The starting design is an 82-residue helical minibinder set against a putative sterol carrier protein from Rhodothalassium salexigens.

Target sequence, which may be one domain of the protein: MSLEDMTNSVREKVSGASLNATVKFDMGDTGVIRLIGGNPPEVDNDDAAADCTIKVAQSDLQDILDGAQDAQTAFMMGKLQVEGDMGAAMQLAGAL

Starting binder sequence: SDTRRELKEVLKEIFAANGSDDRVVLGGGPLGERFRRLLREFYEERRDRLSPEEIFDEFWRIFEEAREARRRERERERRRRQ

Predicted complex (target, then binder):
Amino acid sequence: MSLEDMTNSVREKVSGASLNATVKFDMGDTGVIRLIGGNPPEVDNDDAAADCTIKVAQSDLQDILDGAQDAQTAFMMGKLQVEGDMGAAMQLAGAL
Amino acid sequence: SDTRRELKEVLKEIFAANGSDDRVVLGGGPLGERFRRLLREFYEERRDRLSPEEIFDEFWRIFEEAREARRRERERERRRRQ
């Protein structure tokens, strides 16, 4: 699944949600998916500052977006490394 | 050993190392690796009895307790210096 396809999937999943902070999925060389706080959040691929950065492998994020892996379980298994505002991460987990 | 207590203590160490209880790094370095191992143990001990959501809710309570305890410790330290 391409970065563009993953980005569109995230945008779809958060289309009915609200975020009050900026959260960034950092997949390393693949790139980033950034959610800018709002109702609904704006989604782009700009590698800029965020209130919370979630480091994750592309394949692991794909599994979460496809519903093959529960996001909360992925976190507890060490697949997600959270940096910054944990409250923002919690809010986003509720939207996915 | 009590994984709930150990998890709370490692989180307090992470908050102290980062110099902030609001913005933390939960996955990097040796302290982050210890956190991940404890979190995995915490999950494994509960997965037969609780849903992923219930286990995560318990974790979040521990996280908030550790954050609040660290805030109180910092406040006490500031008063002693003044």
């Amino acid at each position: 699944m391409s970065l563009e396809d993953m980005t569109n999937s995230v945008r779809e999943k958060v289309s009915g949600a609200s975020l009050n902070a900026t959260v960034k999925f950092d997949m390393g060389d693949t790139g980033v998916i950034r959610l800018i706080g709002g109702n609904p959040p704006e989604v782009d691929n700009d590698d800029a500052a965020a209130d919370c950065t979630i480091k994750v492998a592309q394949s692991d994020l794909q599994d979460i977006l496809d519903g093959a892996q529960d996001a909360q379980t992925a976190f507890m298994m060490g697949k997600l490394q959270v940096e910054g505002d944990m409250g923002a991460a919690m809010q986003l987990a509720g939207a996915l | 050993s009590d994984t709930r207590r150990e998890l709370k203590e490692v989180l307090k160490e992470i908050f102290a190392a980062n110099g902030s209880d609001d913005r933390v790094v939960l996955g990097g370095g040796p302290l982050g690796e210890r956190f991940r191992r404890l979190l995995r143990e915490f999950y494994e001990e509960r997965r037969d009895r609780l849903s992923p959501e219930e286990i995560f809710d318990e974790f979040w309570r521990i996280f908030e307790e550790a954050r609040e305890a660290r805030r109180r410790e910092r406040e006490r330290e500031r008063r002693r210096r003044q």

All structures and outcomes here are computed rather than measured, so real binding may differ.

A binder loop runs alongside a target strand, with V24 and L26 making backbone hydrogen bonds to target G84 and V82, and R23 forming a salt bridge with target D51. The binder's second and third helices cover a hydrophobic patch made of target F75, M76, M77, M86 and M90. Every edit is made in the binder, on the best design so far.

## Variant 1: E53N/I55K/F56L

In the third helix, E53 grazes target Q72, I55 rests on target M76, and F56 lies against target Q72, F75, M76 and M90. The prediction for E53N/I55K/F56L: a far worse binder. The variant cannot be placed on the target with confidence. Putting a charge beside a methionine while removing an aromatic ring probably spoils the hydrophobic fit, though the effects cannot be separated.

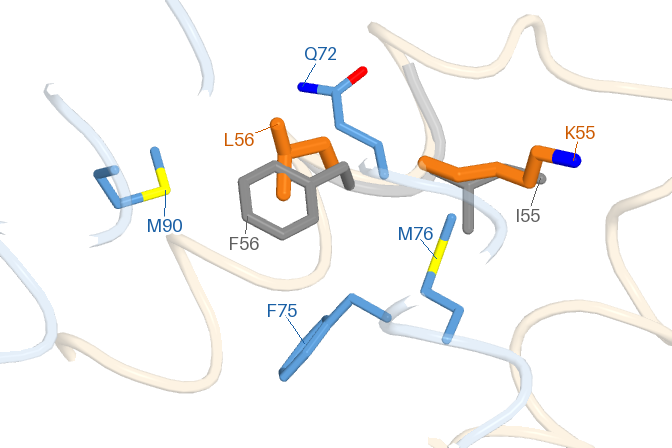
F56L and I55K, overlaid on the earlier pose near target Q72, F75, M76 and M90, with old side chains gray, new ones orange and target residues blue. These views use one predicted model apiece and draw its polar contacts as dashes; the text follows the consensus of the predictions, so the two can differ.

## Variant 2: L26Q/R40K/Y43M

Loop residue L26 pairs with target V82 and touches target M86. In the second helix, R40 hydrogen-bonds to the backbone of target M77, and Y43 covers target T73, M76 and M77. These edits to loop and helix are predicted to weaken binding. Q26 keeps the backbone pairing, but K40 makes no lasting contact and M43 misses target T73. A looser hold around target M77 may be responsible.

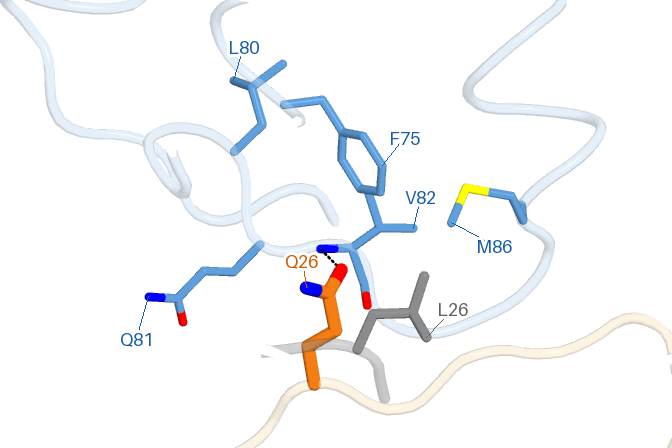
L26Q beside target F75, Q81, V82 and M86.

## Variant 3: R36A/E44I/F56N

In the second helix, R36 brushes target G78 and Q81, and E44 just reaches target M77. F56 sits in the hydrophobic patch. Compared with the best design so far, R36A/E44I/F56N produces far looser predicted binding. No reliable pose emerges. F56N is the likeliest cause, since a small polar amide is a poor substitute for a ring among methionines.

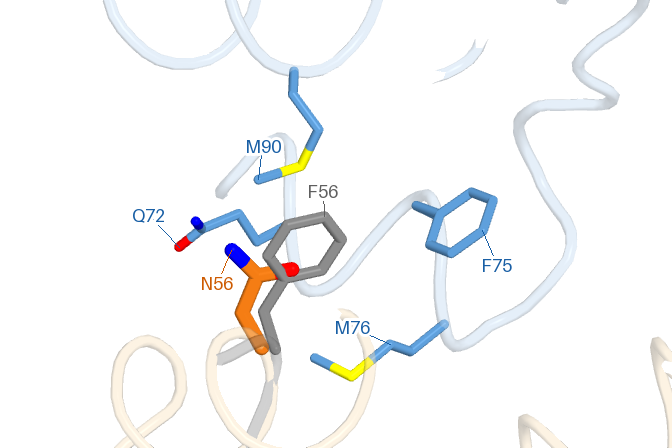
F56N, overlaid on the earlier pose near target Q72, F75, M76 and M90.

## Variant 4: W60E/F63K

In the third helix, W60 leans on target M86 and M90, and F63 on target M86. My read on W60E/F63K: probably a loss in affinity, as modelled. Both charged replacements only skim the methionines, the binder shifts, and its R23 trades the salt bridge to target D51 for one to target D85. This surface appears to prefer nonpolar cover.

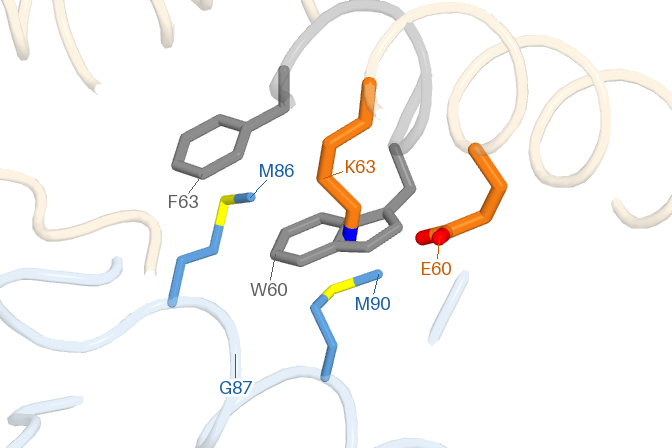
W60E and F63K beside target M86, G87 and M90.

## Variant 5: D22A/R23I/E44R

Loop residue D22 lightly touches target G84, D85 and M86, and E44 grazes target M77. Besides its salt bridge, R23 hydrogen-bonds to the backbone of target A50 and D51. In terms of predicted binding, D22A/R23I/E44R is a step backward. I23 retains only a contact with target G84. Isoleucine cannot supply arginine's polar links, which plausibly contributes to the loss.

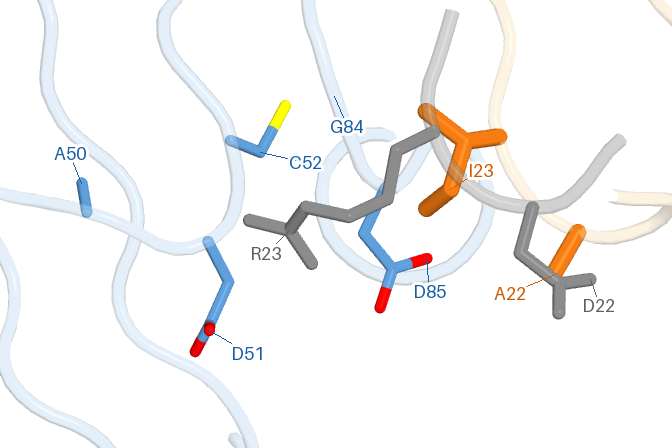
R23I and D22A near target A50, D51, G84 and D85.

## Variant 6: P52M/F59E/F63K

Along the third helix, P52 skims target D70, Q72, T73 and M76, F59 meets target F75, and F63 meets target M86. The computed result: a much worse binder, with no dependable placement. Replacing both rings with charges probably makes this face costly to bury, while the part played by P52M is unclear.

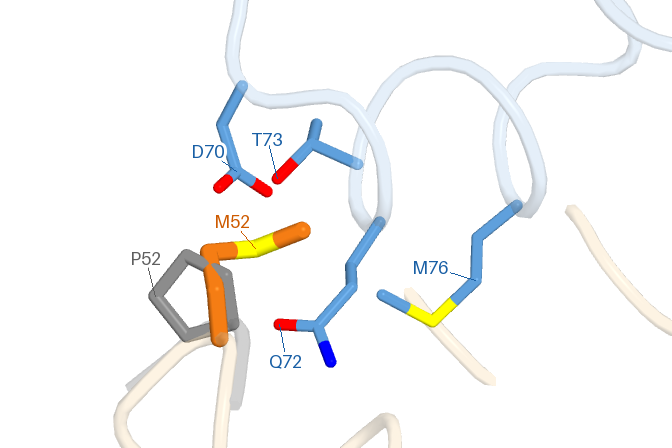
P52M, overlaid on the earlier pose near target D70, Q72, T73 and M76.

## Variant 7: L39M/I55W

L39, in the second helix, presses against target F75 and M76, and I55 meets that same methionine from the third. This pair of hydrophobic edits is expected to weaken binding greatly. The pose is too uncertain to read contacts from. Tryptophan may be too bulky here, although L39M could also contribute.

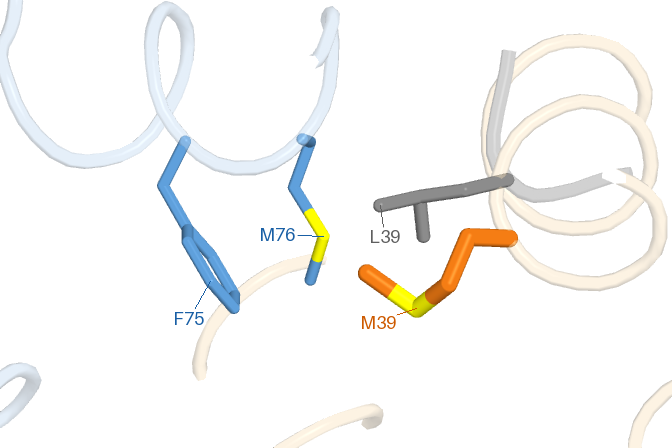
L39M beside target F75 and M76.

## Variant 8: V25N/E68A

Loop residue V25 lies against target E83, while binder E68, in the third helix, has no lasting target contact. Set against the best design so far, V25N/E68A produces tighter predicted binding. N25 still touches target E83, A68 stays clear, and binder R23 loses its salt bridge, so the contacts do not explain the gain. Both edits are carried forward.

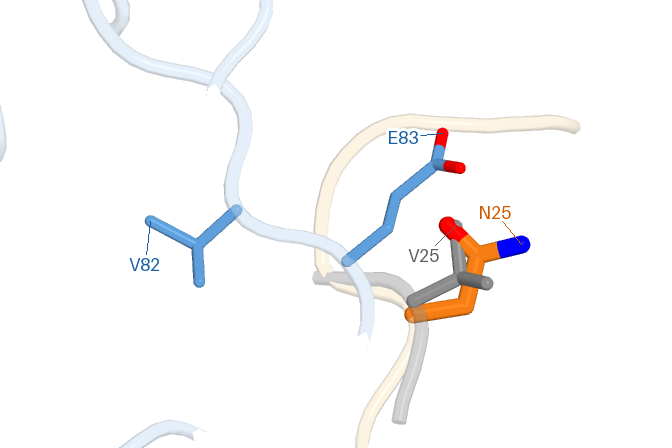
V25N beside target V82 and E83.

## Variant 9: N25V/L39Q/F56V

N25 adjoins target E83, L39 contacts target F75 and M76, and F56 spans target Q72, F75, M76 and M90. I read the prediction for N25V/L39Q/F56V as a probable large loss in affinity. Q39 keeps its neighbours and adds a hydrogen bond to the backbone of target F75, but V56 reaches only target Q72. Valine seems too small to cover the patch, and undoing V25N may add to the cost.

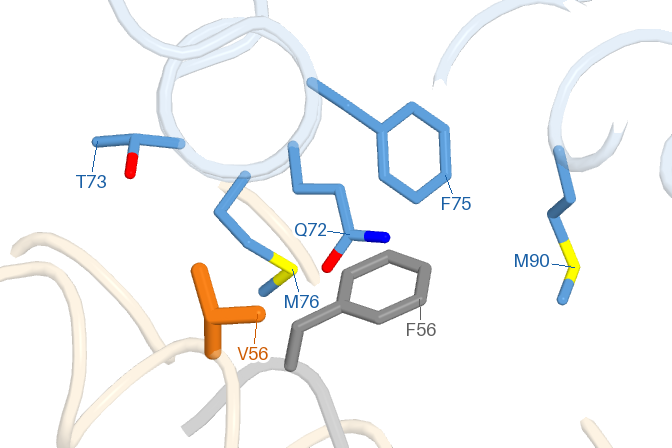
F56V near target Q72, F75, M76 and M90.

## Variant 10: R36M/F56L

R36 now rests on target G78 and Q81, and F56 keeps its place in the patch. For modelled binding, R36M/F56L is a step back from the best design so far. M36 preserves the arginine's contacts, whereas L56 holds target Q72 and F75 but loses target M76 and M90. This suggests that binder position 56 needs reach as well as hydrophobicity.

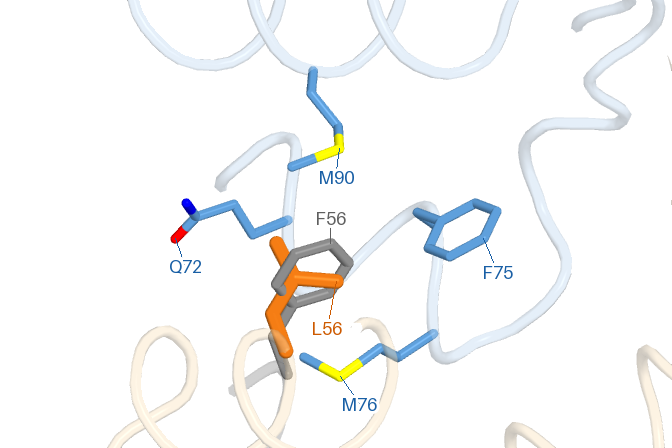
F56L near target Q72, F75, M76 and M90.

## Variant 11: L39A/W60M

L39 sits against target F75 and M76, and W60 against target M86 and M90. The prediction for L39A/W60M: essentially no change in binding. Both smaller side chains make only faint contact, but binder F42 and Y43 pick up target M76 and M77, respectively. That repacking may offset what is lost. Neither edit is kept from this variant.

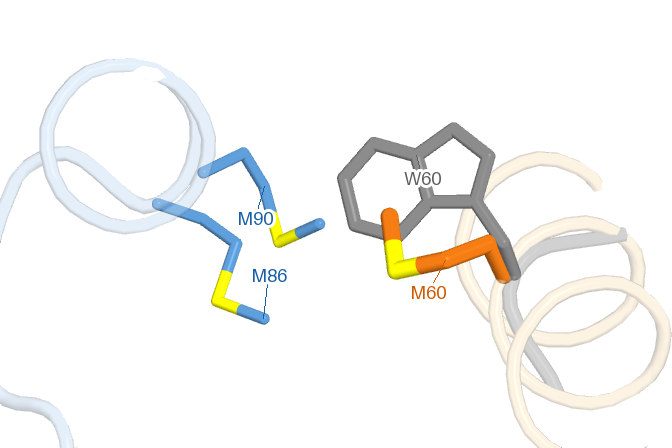
W60M beside target M86 and M90.

## Variant 12: G27V/G32A/L39A

Loop residue G27 grazes target Q81 and V82. In the second helix, G32 has no regular target partner, and L39 touches target F75 and M76. Together, these loop and helix edits strengthen predicted binding. V27 settles on target Q81, and binder F42 and F59 join A39 around target M76 as binder I55 leaves it.

Replacing glycines may steady the loop and helix, while the small A39 may let nearby rings close in. No edit is isolated, and all three are carried forward.

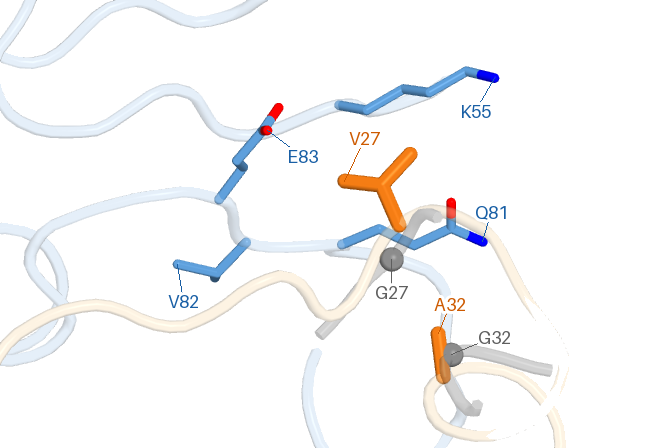
G27V and G32A, shown with target K55, Q81, V82 and E83.

## Variant 13: F15L/D21T/R79L

Binder F15 in the first helix, D21 in the loop and R79 in the third helix all lack persistent target contacts. In terms of expected binding, F15L/D21T/R79L is neither a gain nor a loss. The new residues also stay off the target, which may explain the tolerance. A new backbone hydrogen bond between binder D22 and target M86 brings no evident benefit, and the edits are dropped.

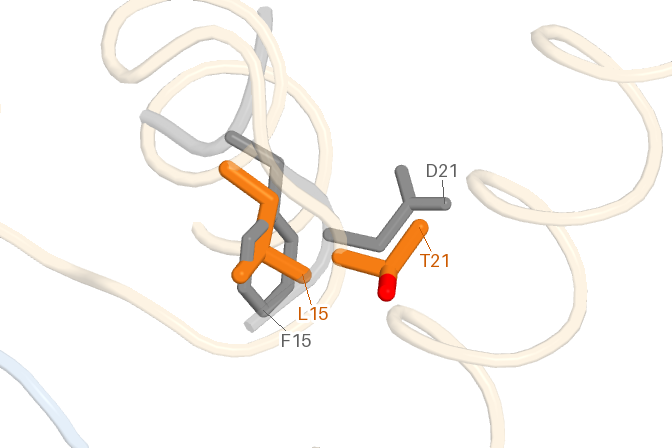
F15L and D21T, with no target residue near enough to draw.

## Variant 14: R40Q/E53K/F59Y

R40 hydrogen-bonds to the backbone of target M76 and M77, E53 brushes target Q72, and F59 lies on target F75 and M76. Compared with the best design so far, R40Q/E53K/F59Y produces much looser computed binding. Q40 still bonds to target M77, K53 makes no lasting contact, and Y59 extends to target M86 and M90. However, binder L26 and F35 both lose target F75. The added hydroxyl may disturb that nonpolar cluster, though the charge changes could matter too.

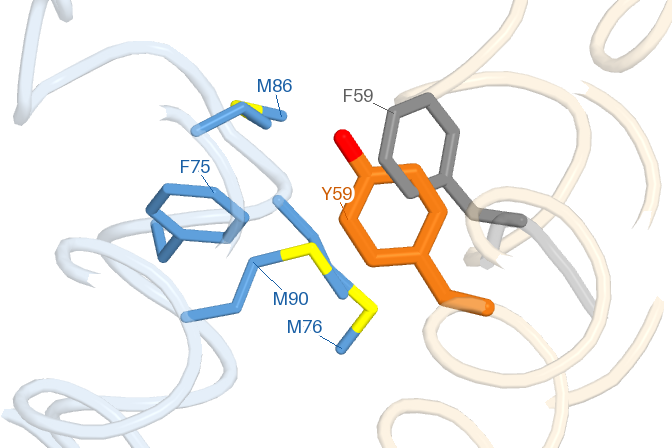
F59Y among target F75, M76, M86 and M90.

## Variant 15: V24L/L26F/R40Y

V24 and L26 pair with the target backbone and both nestle against target V82, with L26 also reaching target F75. R40 holds target M76 and M77. My read on V24L/L26F/R40Y: probably a steep drop in predicted affinity. No trustworthy pose is found. Larger side chains may push the loop off the strand, and tyrosine may be unable to replace arginine's side-chain hydrogen bond.

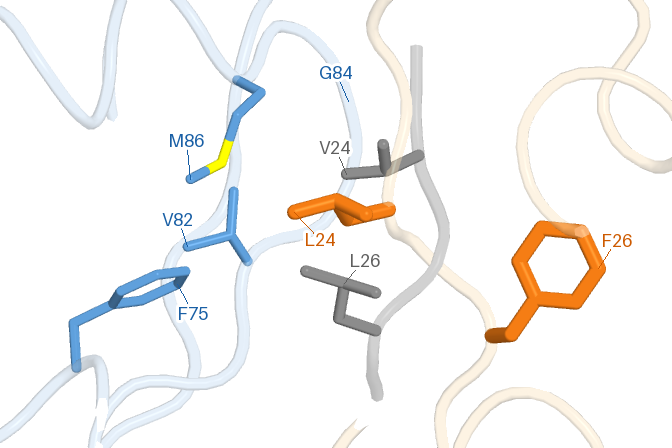
V24L and L26F near target F75, V82, G84 and M86.

## Variant 16: S1M/D21E/E44L

S1, at the binder's N-terminus, and loop residue D21 have no lasting target contact, while E44 skims target M77. For predicted binding, S1M/D21E/E44L is about level with the best design so far. None of the new side chains engages the target, consistent with these being peripheral positions. The edits are not kept.

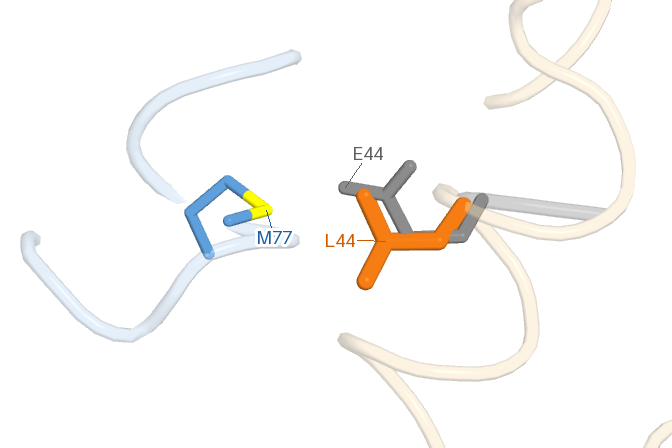
E44L near target M77.

## Variant 17: E44A/F59I/F63Q

E44 grazes target M77, F59 covers target F75 and M76, and F63 rests on target M86. The prediction for E44A/F59I/F63Q: a far worse binder. A44 is out of contact and Q63 still meets target M86, but I59 loses target F75, and binder A39 and F42 come away from target M76. Removing the rings probably loosens the surrounding cluster.

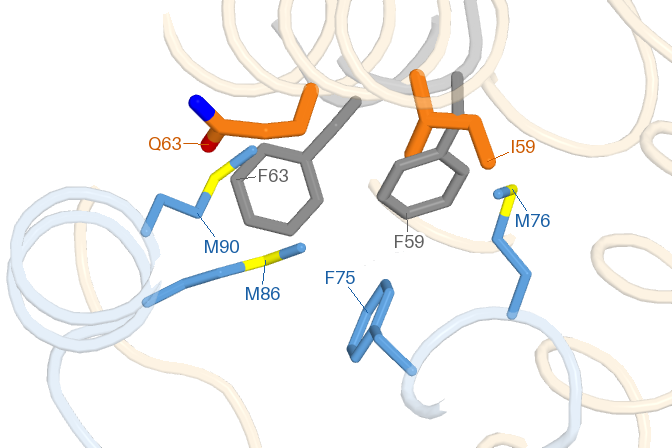
F59I and F63Q near target F75, M76, M86 and M90.

## What this target wants

The best design overall is variant 12, which carries V25N/G27V/G32A/L39A/E68A. It is predicted to bind far better than the starting design, and its interface is modelled with confidence.

Final binder sequence: SDTRRELKEVLKEIFAANGSDDRVNLVGGPLAERFRRLAREFYEERRDRLSPEEIFDEFWRIFEEARAARRRERERERRRRQ

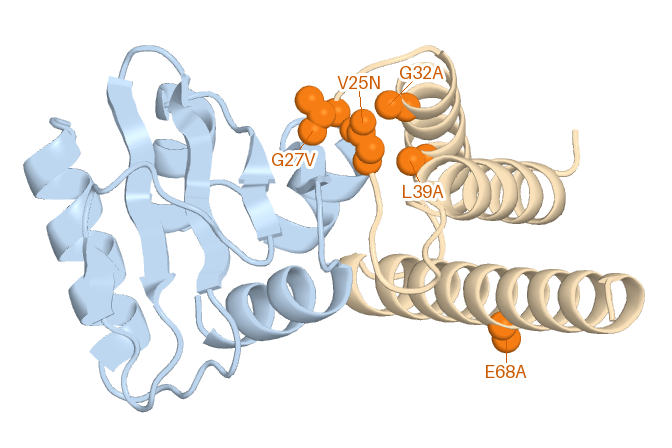
The final complex, with the target pale blue, the binder pale orange and side chains that differ from the start as orange spheres.

The predictions favor aromatic cover over target F75, M76, M86 and M90. Keep phenylalanine at binder positions 56, 59 and 63: every variant that changes one fares worse, although always alongside other edits. Binder F35, F42, Y43 and W60 complete this face, with W60M tolerated in the company of L39A. Position 39 can be small, apparently leaving room for neighbouring rings.

At the rim, the predictions favor arginine at binder positions 23 and 40, where it hydrogen-bonds to the backbone of target D51 and M77. The salt bridge to target D51 appears dispensable. In the binder loop, moderately sized V24 and L26 maintain the backbone pairing, while V27 joins R36 of the second helix against target Q81. The gains belong to V25N/E68A and G27V/G32A/L39A as groups.

The predictions argue against charged or polar replacements for the third helix's phenylalanines and against smaller side chains at position 56. More tentatively, they discourage extra bulk at positions 24, 26 and 55. Variants confined to peripheral binder positions, such as 1, 15, 21, 44 and 79, leave predicted binding about the same.